# A helical minibinder against a metal-sensing transcriptional repressor

The target was a metal-sensing transcriptional repressor from Bacillales.

Target sequence: MEKQQIEKESCSVHQVRKSHHSEKIKKNLMNRLNRIEGQVRGVKGLIEKDTYCDDVLNQIASIQSSLNSVGKLLLEHHMKSCVIERFQEGDQEVIDELLTTMHKLMK

Starting binder sequence: SIRRLEELIRKSEELDGLFQQILDQLDQEIAANQAELEAAIAAGDTAGATEVAEFQEDLKSEREFFAEMQQALQRYIERKREELRRLQ

Predicted structure:
Amino acid sequence: MEKQQIEKESCSVHQVRKSHHSEKIKKNLMNRLNRIEGQVRGVKGLIEKDTYCDDVLNQIASIQSSLNSVGKLLLEHHMKSCVIERFQEGDQEVIDELLTTMHKLMK
Amino acid sequence: SIRRLEELIRKSEELDGLFQQILDQLDQEIAANQAELEAAIAAGDTAGATEVAEFQEDLKSEREFFAEMQQALQRYIERKREELRRLQ
């Protein structure tokens, strides 16, 4: 029996700081983070072997991209759970809230 | 009321730019992942190719979502620009 729940969270009522992810999204996030752990271990190996600096830096850039991918998935889920209906209904405050959140993610 | 509407439009346009940055980053990730998929196939790495292909579909789904959100925001901005023109 598949245990999937659509979880509705009201961000506007109490400003609850908890995320409510489905088990599928949580597993996806954990898989991406597990790959990043492997990539970090890979960088340690390259440094131990005295690998050419440009090759190590390329791997570091790959890790940064992978972390950014985790952030985008979290943002998508946040927008689906807390933001999309407010925005489509013309809630003007959500523009400020989105700007704040996205500035934390985007550099 | 004109001033408040002008500020709302400005903030919404800034948000549109941030959505565009996300879409550009996703396009770069999709292209890089496609190259990785082709390399895995050429190497005969079936398990690796399957894993990369699943990630590719996730990236494309993310891109679709953010593109849809950006289009909704752009329609919102245009509605607000029309409201501003009626007040002027």

The site was mostly helical. Target residues M79, I84, F87, I95, L98, L99 and M102 formed a hydrophobic surface, adjoining a polar region that included N28, R32, R35, K72 and E76. The 88-residue binder laid two helices across both. All structures and outcomes described here are model predictions, untested by experiment. Each variant was built on the running best and compared with it, and substitutions always refer to the binder.

1. The E14->I/I22->E/D58->T variant's predicted grip was looser than that of the starting design, which was retained. Binder E22 formed a salt bridge with target K72 but lost the isoleucine's contact with M106. The other substitutions removed hydrogen bonds to target H103 and N28. A carboxylate beside target M102 may have been costly, although the three effects could not be separated.

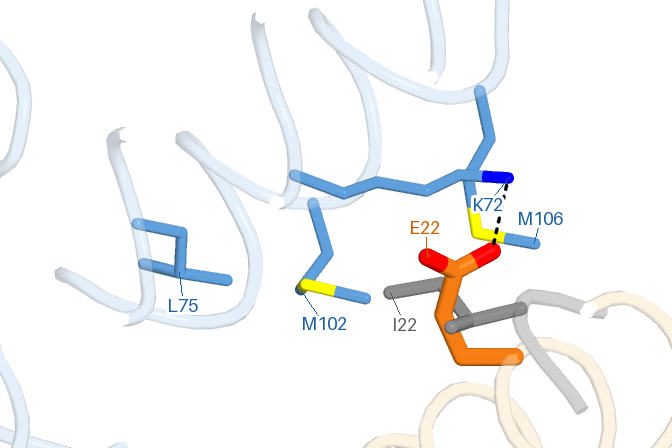
I22->E beside target K72, L75, M102 and M106, with the old side chain gray, the new one orange and target residues blue. Throughout, dashed lines are the polar contacts of just the one model drawn; the description keeps to bonds found in a majority of the models.

2. For L18->Y/Q25->E/M69->Q, the predicted affinity improved, and this variant became the running best. In the first helix, the larger Y18 kept leucine's contacts with target M102 and H103, reached L99 and M106, and hydrogen-bonded to H103. Binder E25 exchanged hydrogen bonds for a salt bridge with target K72, while Q69, in the second helix, still lay against target M79 and I84. No single substitution could be credited.

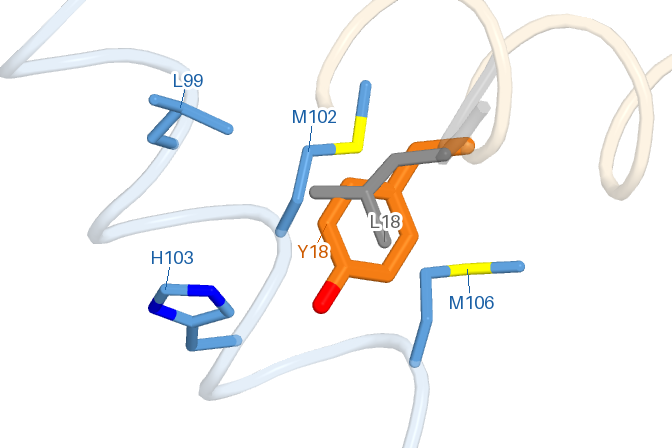
L18->Y with target L99, M102, H103 and M106.

3. The D58->E variant was expected to bind about as well as the running best and was not kept. The longer side chain reached target R32 to form a salt bridge, but it only rested against N28, to which aspartate had hydrogen-bonded. One polar interaction apparently replaced another of similar worth.

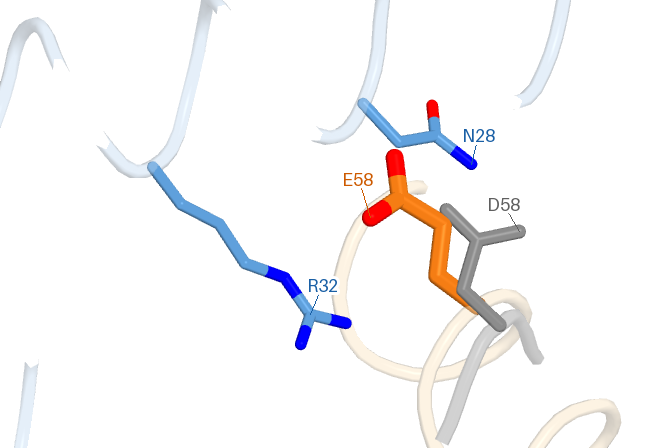
D58->E with target N28 and R32.

4. The modelled grip of Y18->I/L73->I/Y76->I was no tighter or looser than before, so the running best stood. Binder I18 retained only target M102, whereas I73 added target I95 to its contact with F87. Binder I76 lost the hydrogen bond to the backbone of target G90. Either gains offset losses, or the two tyrosines mattered less than their contacts implied.

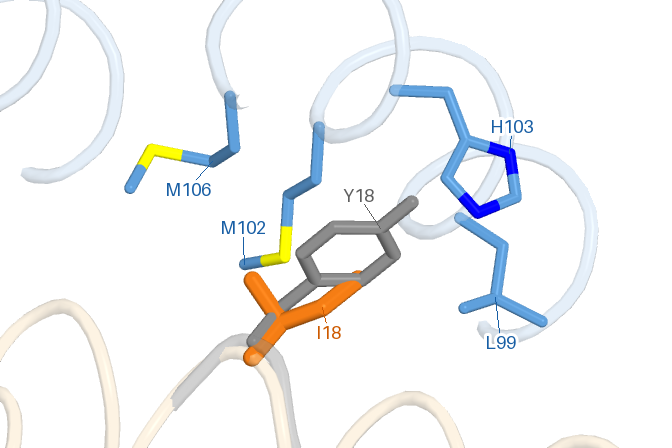
Y18->I with target L99, M102, H103 and M106.

5. For K11->I/L15->Y/Y76->S, the predicted affinity declined sharply, and the variant was dropped. It could not be placed reliably on the target, leaving its contacts unknown. Binder L15 had sat among target L98, L99 and M102, where a bulky tyrosine may not have fitted. The other substitutions removed side chains that had bonded to target D96 and G90.

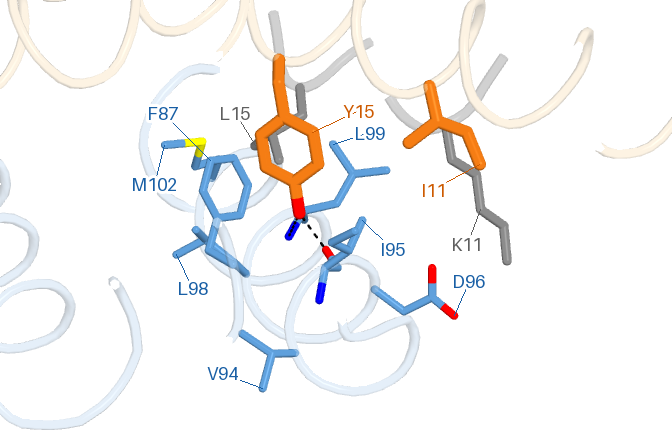
L15->Y and K11->I with target F87, I95, D96, L98, L99 and M102.

6. The I22->L/D58->L/E62->K variant was predicted to bind far less avidly than the running best and was set aside. Binder L22 lost target M102, and L58 gave up the hydrogen bond to target N28. Charge reversal at binder position 62 ended the salt bridge with target R32, and the lysine touched E76 without forming another. Binder E29 also lost its pairing with target K72. These losses probably accumulated.

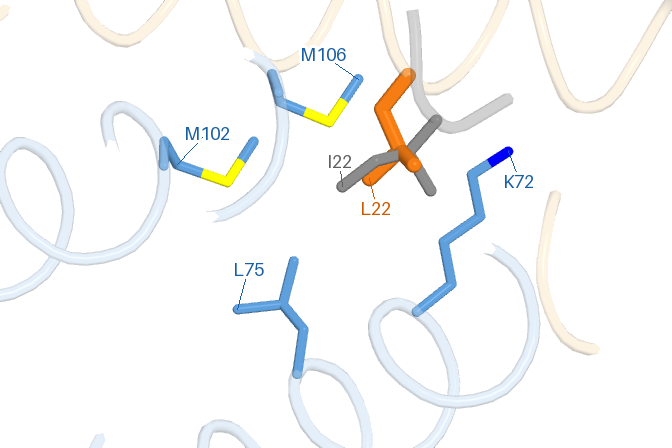
I22->L with target K72, L75, M102 and M106.

7. The Y76->L variant's computed grip was tighter than before, and the substitution was carried forward. Leucine stayed against target loop residue G90, giving up tyrosine's backbone hydrogen bond there and its contact with I95. Elsewhere, binder E29 and Q69 gained hydrogen bonds to target S69 and Q88, respectively, and binder E36 paired with target R35. Leucine's shape may have let the helices settle more favorably.

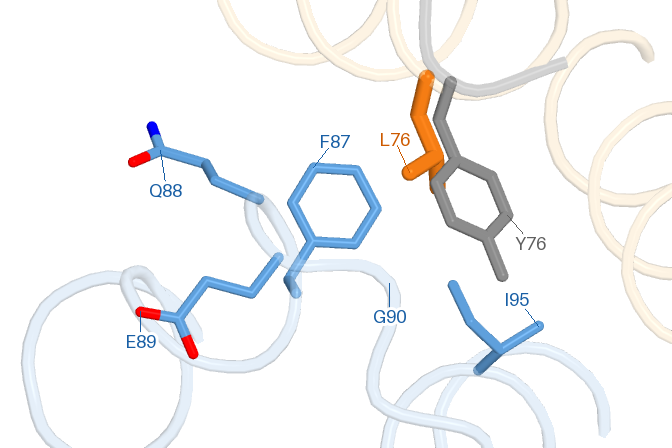
Y76->L with target F87, Q88, E89, G90 and I95.

8. For L15->G/F19->L, the modelled affinity declined, and neither substitution was kept. Binder L15 had nestled among target I95, L98, L99 and M102, whereas glycine only grazed the last two. Binder L19 retained target M102 but lost M79 and F87. Reduced hydrophobic burial was a plausible cause, and glycine may also have destabilized the first helix.

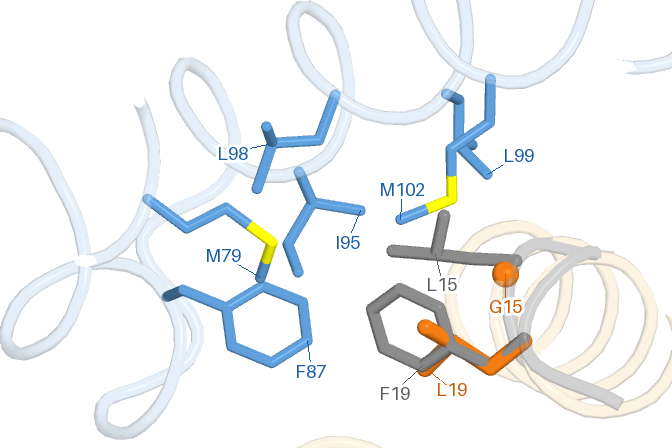
L15->G and F19->L with target M79, F87, I95, L98, L99 and M102.

9. The E14->K/Y18->L/Q69->M variant was expected to bind less avidly than the running best and was discarded. Binder K14 scarcely reached target L99, and L18 traded that same residue for target H103. Binder M69 preserved the packing against target M79, I84 and F87 but lacked glutamine's hydrogen bond to Q88. An amide may suit this edge of the hydrophobic surface, although its effect was not isolated.

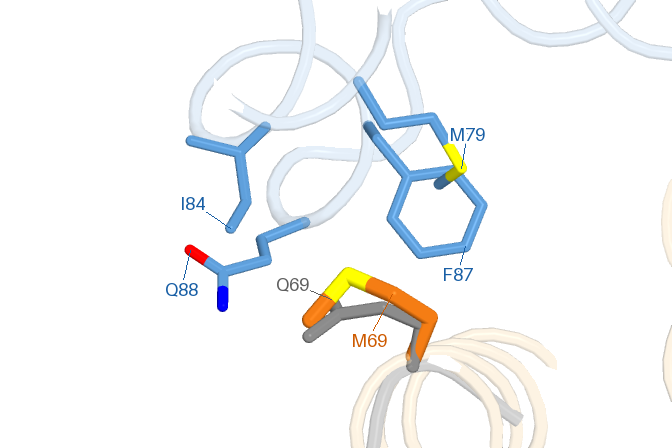
Q69->M with target M79, I84, F87 and Q88.

10. The F65->R variant's predicted grip was much looser than before, so phenylalanine stayed. From the second helix, its ring had covered target E76, M79, K80 and I84. Arginine formed a salt bridge with target E76 but left the other three, and binder Q69 lost its hydrogen bond to target Q88. The ion pair seemed a poor exchange for broad nonpolar packing.

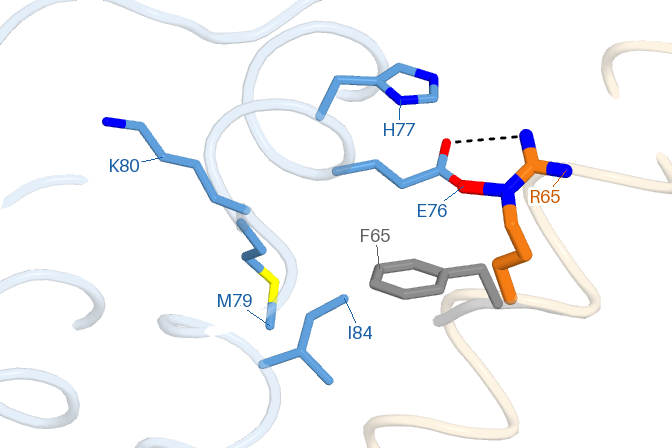
F65->R with target E76, H77, M79, K80 and I84.

11. For K11->I, the computed affinity held steady, and lysine was retained. Isoleucine gave up the salt bridge with target D96 but still touched D96 and L99 and added I95. The salt bridge thus appeared dispensable, at least when hydrophobic contact took its place.

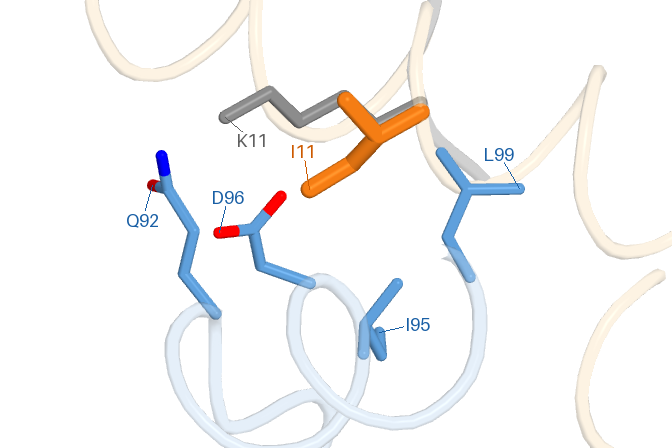
K11->I with target Q92, I95, D96 and L99.

12. The Y18->G variant was predicted to bind about as well as the running best, which remained unchanged. Tyrosine had lain across target L99, M102 and M106, while glycine merely brushed the two methionines. The contacts did not explain this tolerance, which cast doubt on tyrosine as the source of the gain in round 2.

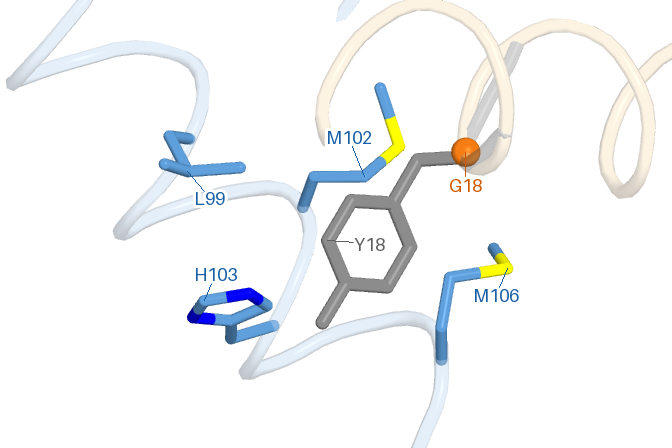
Y18->G with target L99, M102, H103 and M106.

13. The modelled grip of L15->D/Y18->W/F65->W was far looser than before, and the variant was rejected. No dependable bound arrangement emerged. Aspartate would have put a charge where binder L15 met target I95, L98, L99 and M102, and the tryptophans may have crowded the interface. Given the tolerance of binder position 18, positions 15 and 65 were the likelier causes.

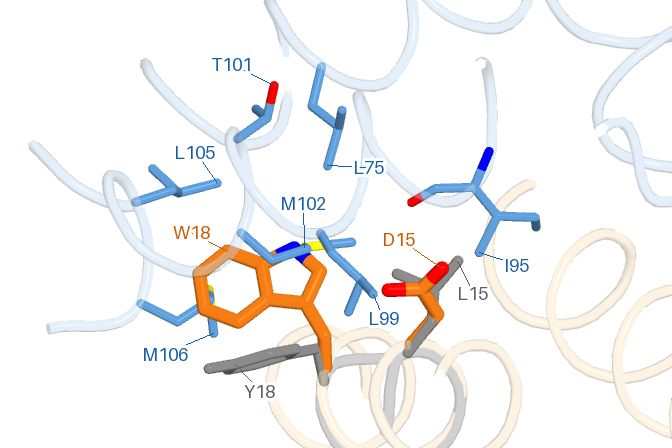
Y18->W and L15->D, overlaid on the earlier design's pose, with target L75, I95, L99, T101, M102, L105 and M106.

14. For F19->L/G48->A/A72->H, the predicted affinity held steady, and nothing was carried forward. Binder L19 lost target M79 and only skimmed F87 and M102. Binder H72 gained a hydrogen bond to target Q88, while position 48 made no lasting contact before or after. Unless the accompanying substitutions masked a loss, this pointed to L15->G as the main liability in round 8.

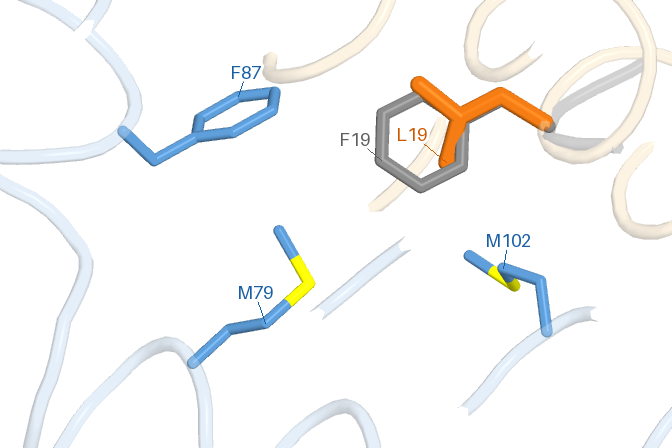
F19->L with target M79, F87 and M102.

15. The F66->M variant was expected to bind far less avidly than the running best and was not adopted. Phenylalanine had rested on target L75 and E76, whereas methionine left both for M79. Hydrophobicity alone seemed insufficient here, perhaps because a flat, rigid ring filled the space in a way that a flexible chain could not.

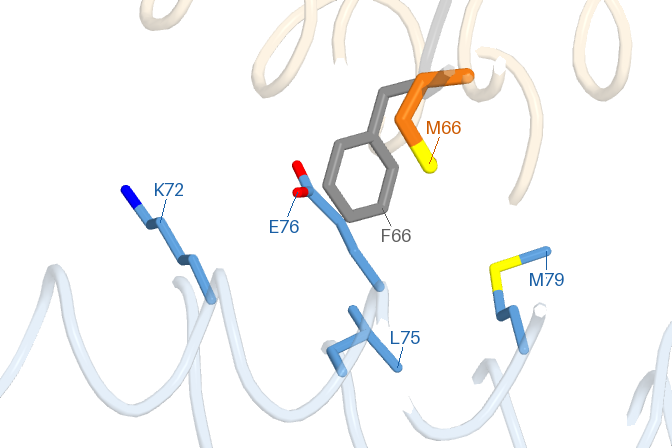
F66->M with target K72, L75, E76 and M79.

16. The computed grip of F19->V/I22->F/F65->T was much looser than before, leaving the running best in place. Binder F22 added contacts with target L75 and L105, but V19 kept only target M79, and T65 only target E76. Binder Q69 also parted from target I84 and F87. Loss of the ring at binder position 65 probably contributed, as in round 10.

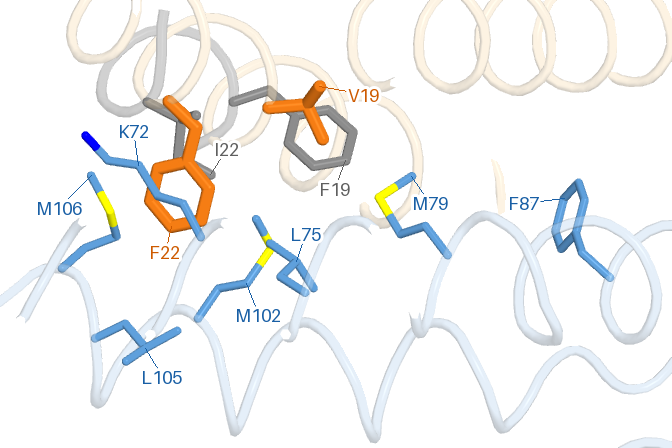
I22->F and F19->V with target K72, L75, M79, F87, M102, L105 and M106.

17. For E25->Q/E62->S, the predicted affinity improved, giving a new running best. Binder E62 had paired with target R32 but lay near the like-charged E76, to which serine now hydrogen-bonded. Binder Q25 replaced a salt bridge to target K72 with a hydrogen bond and packing, and binder N33 and E36 engaged target R32. Relief of charge repulsion was a plausible contributor, although neither substitution was tested alone, and lysine had removed the same repulsion in the poorly faring variant of round 6.

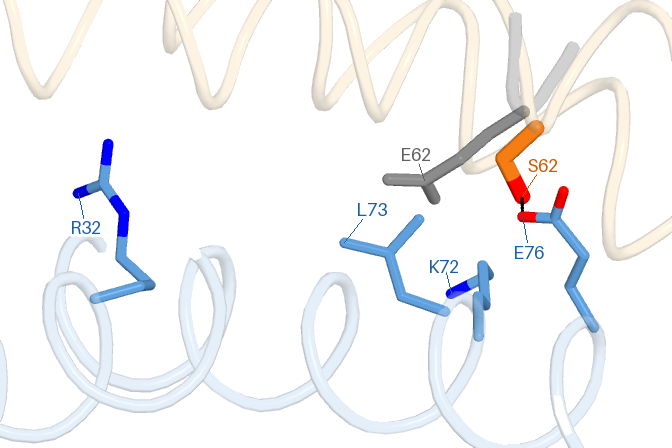
E62->S with target R32, K72, L73 and E76.

18. The F65->M variant was predicted to bind far less avidly than the running best and was dropped. Methionine maintained contact with target E76, M79 and K80 but missed I84. Farther away, binder L26 and E29 lost contact with target K72 and S69, respectively. The phenyl ring may therefore have helped to seat the whole binder.

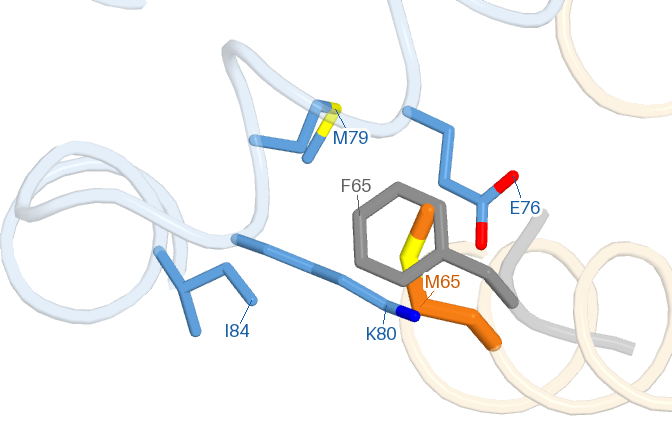
F65->M with target E76, M79, K80 and I84.

The best design overall came from round 17. It differed from the start by L18->Y/E62->S/M69->Q/Y76->L, position 25 having returned to glutamine. Its predicted binding was far better than the starting design's, and its interface was modelled with confidence.

Final binder sequence: SIRRLEELIRKSEELDGYFQQILDQLDQEIAANQAELEAAIAAGDTAGATEVAEFQEDLKSSREFFAEQQQALQRLIERKREELRRLQ

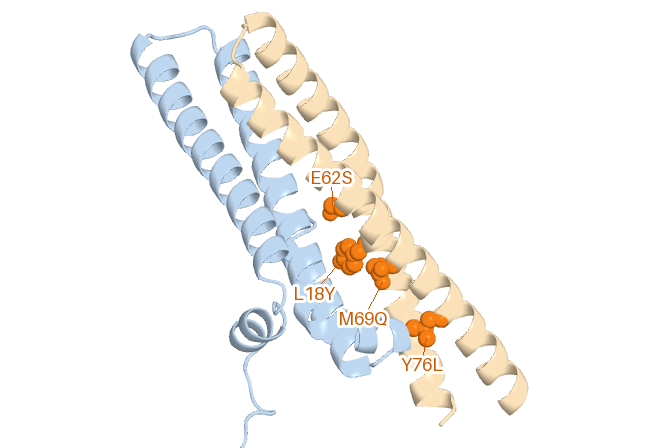
The final complex, with the target pale blue, the binder pale orange and side chains that differ from the start as orange spheres.

Above all, the predictions favored phenylalanine at binder positions 65 and 66, against the target stretch from L75 to I84. Even methionine was a poor replacement at either. They also favored binder L15 against target I95, L98, L99 and M102, and I22 against target K72, M102 and M106, although that evidence came only from combined substitutions.

Around this core, the favored binder residues were leucine at 76 beside target G90 and, less certainly, glutamine at 69 near target Q88 and small, neutral serine at 62 beside target E76. Binder positions 11, 18 and 58 tolerated individual changes, and 19 accepted leucine in one combination. The predictions argued against glycine, charge or added bulk at binder position 15, and against trading core hydrophobic packing for a salt bridge.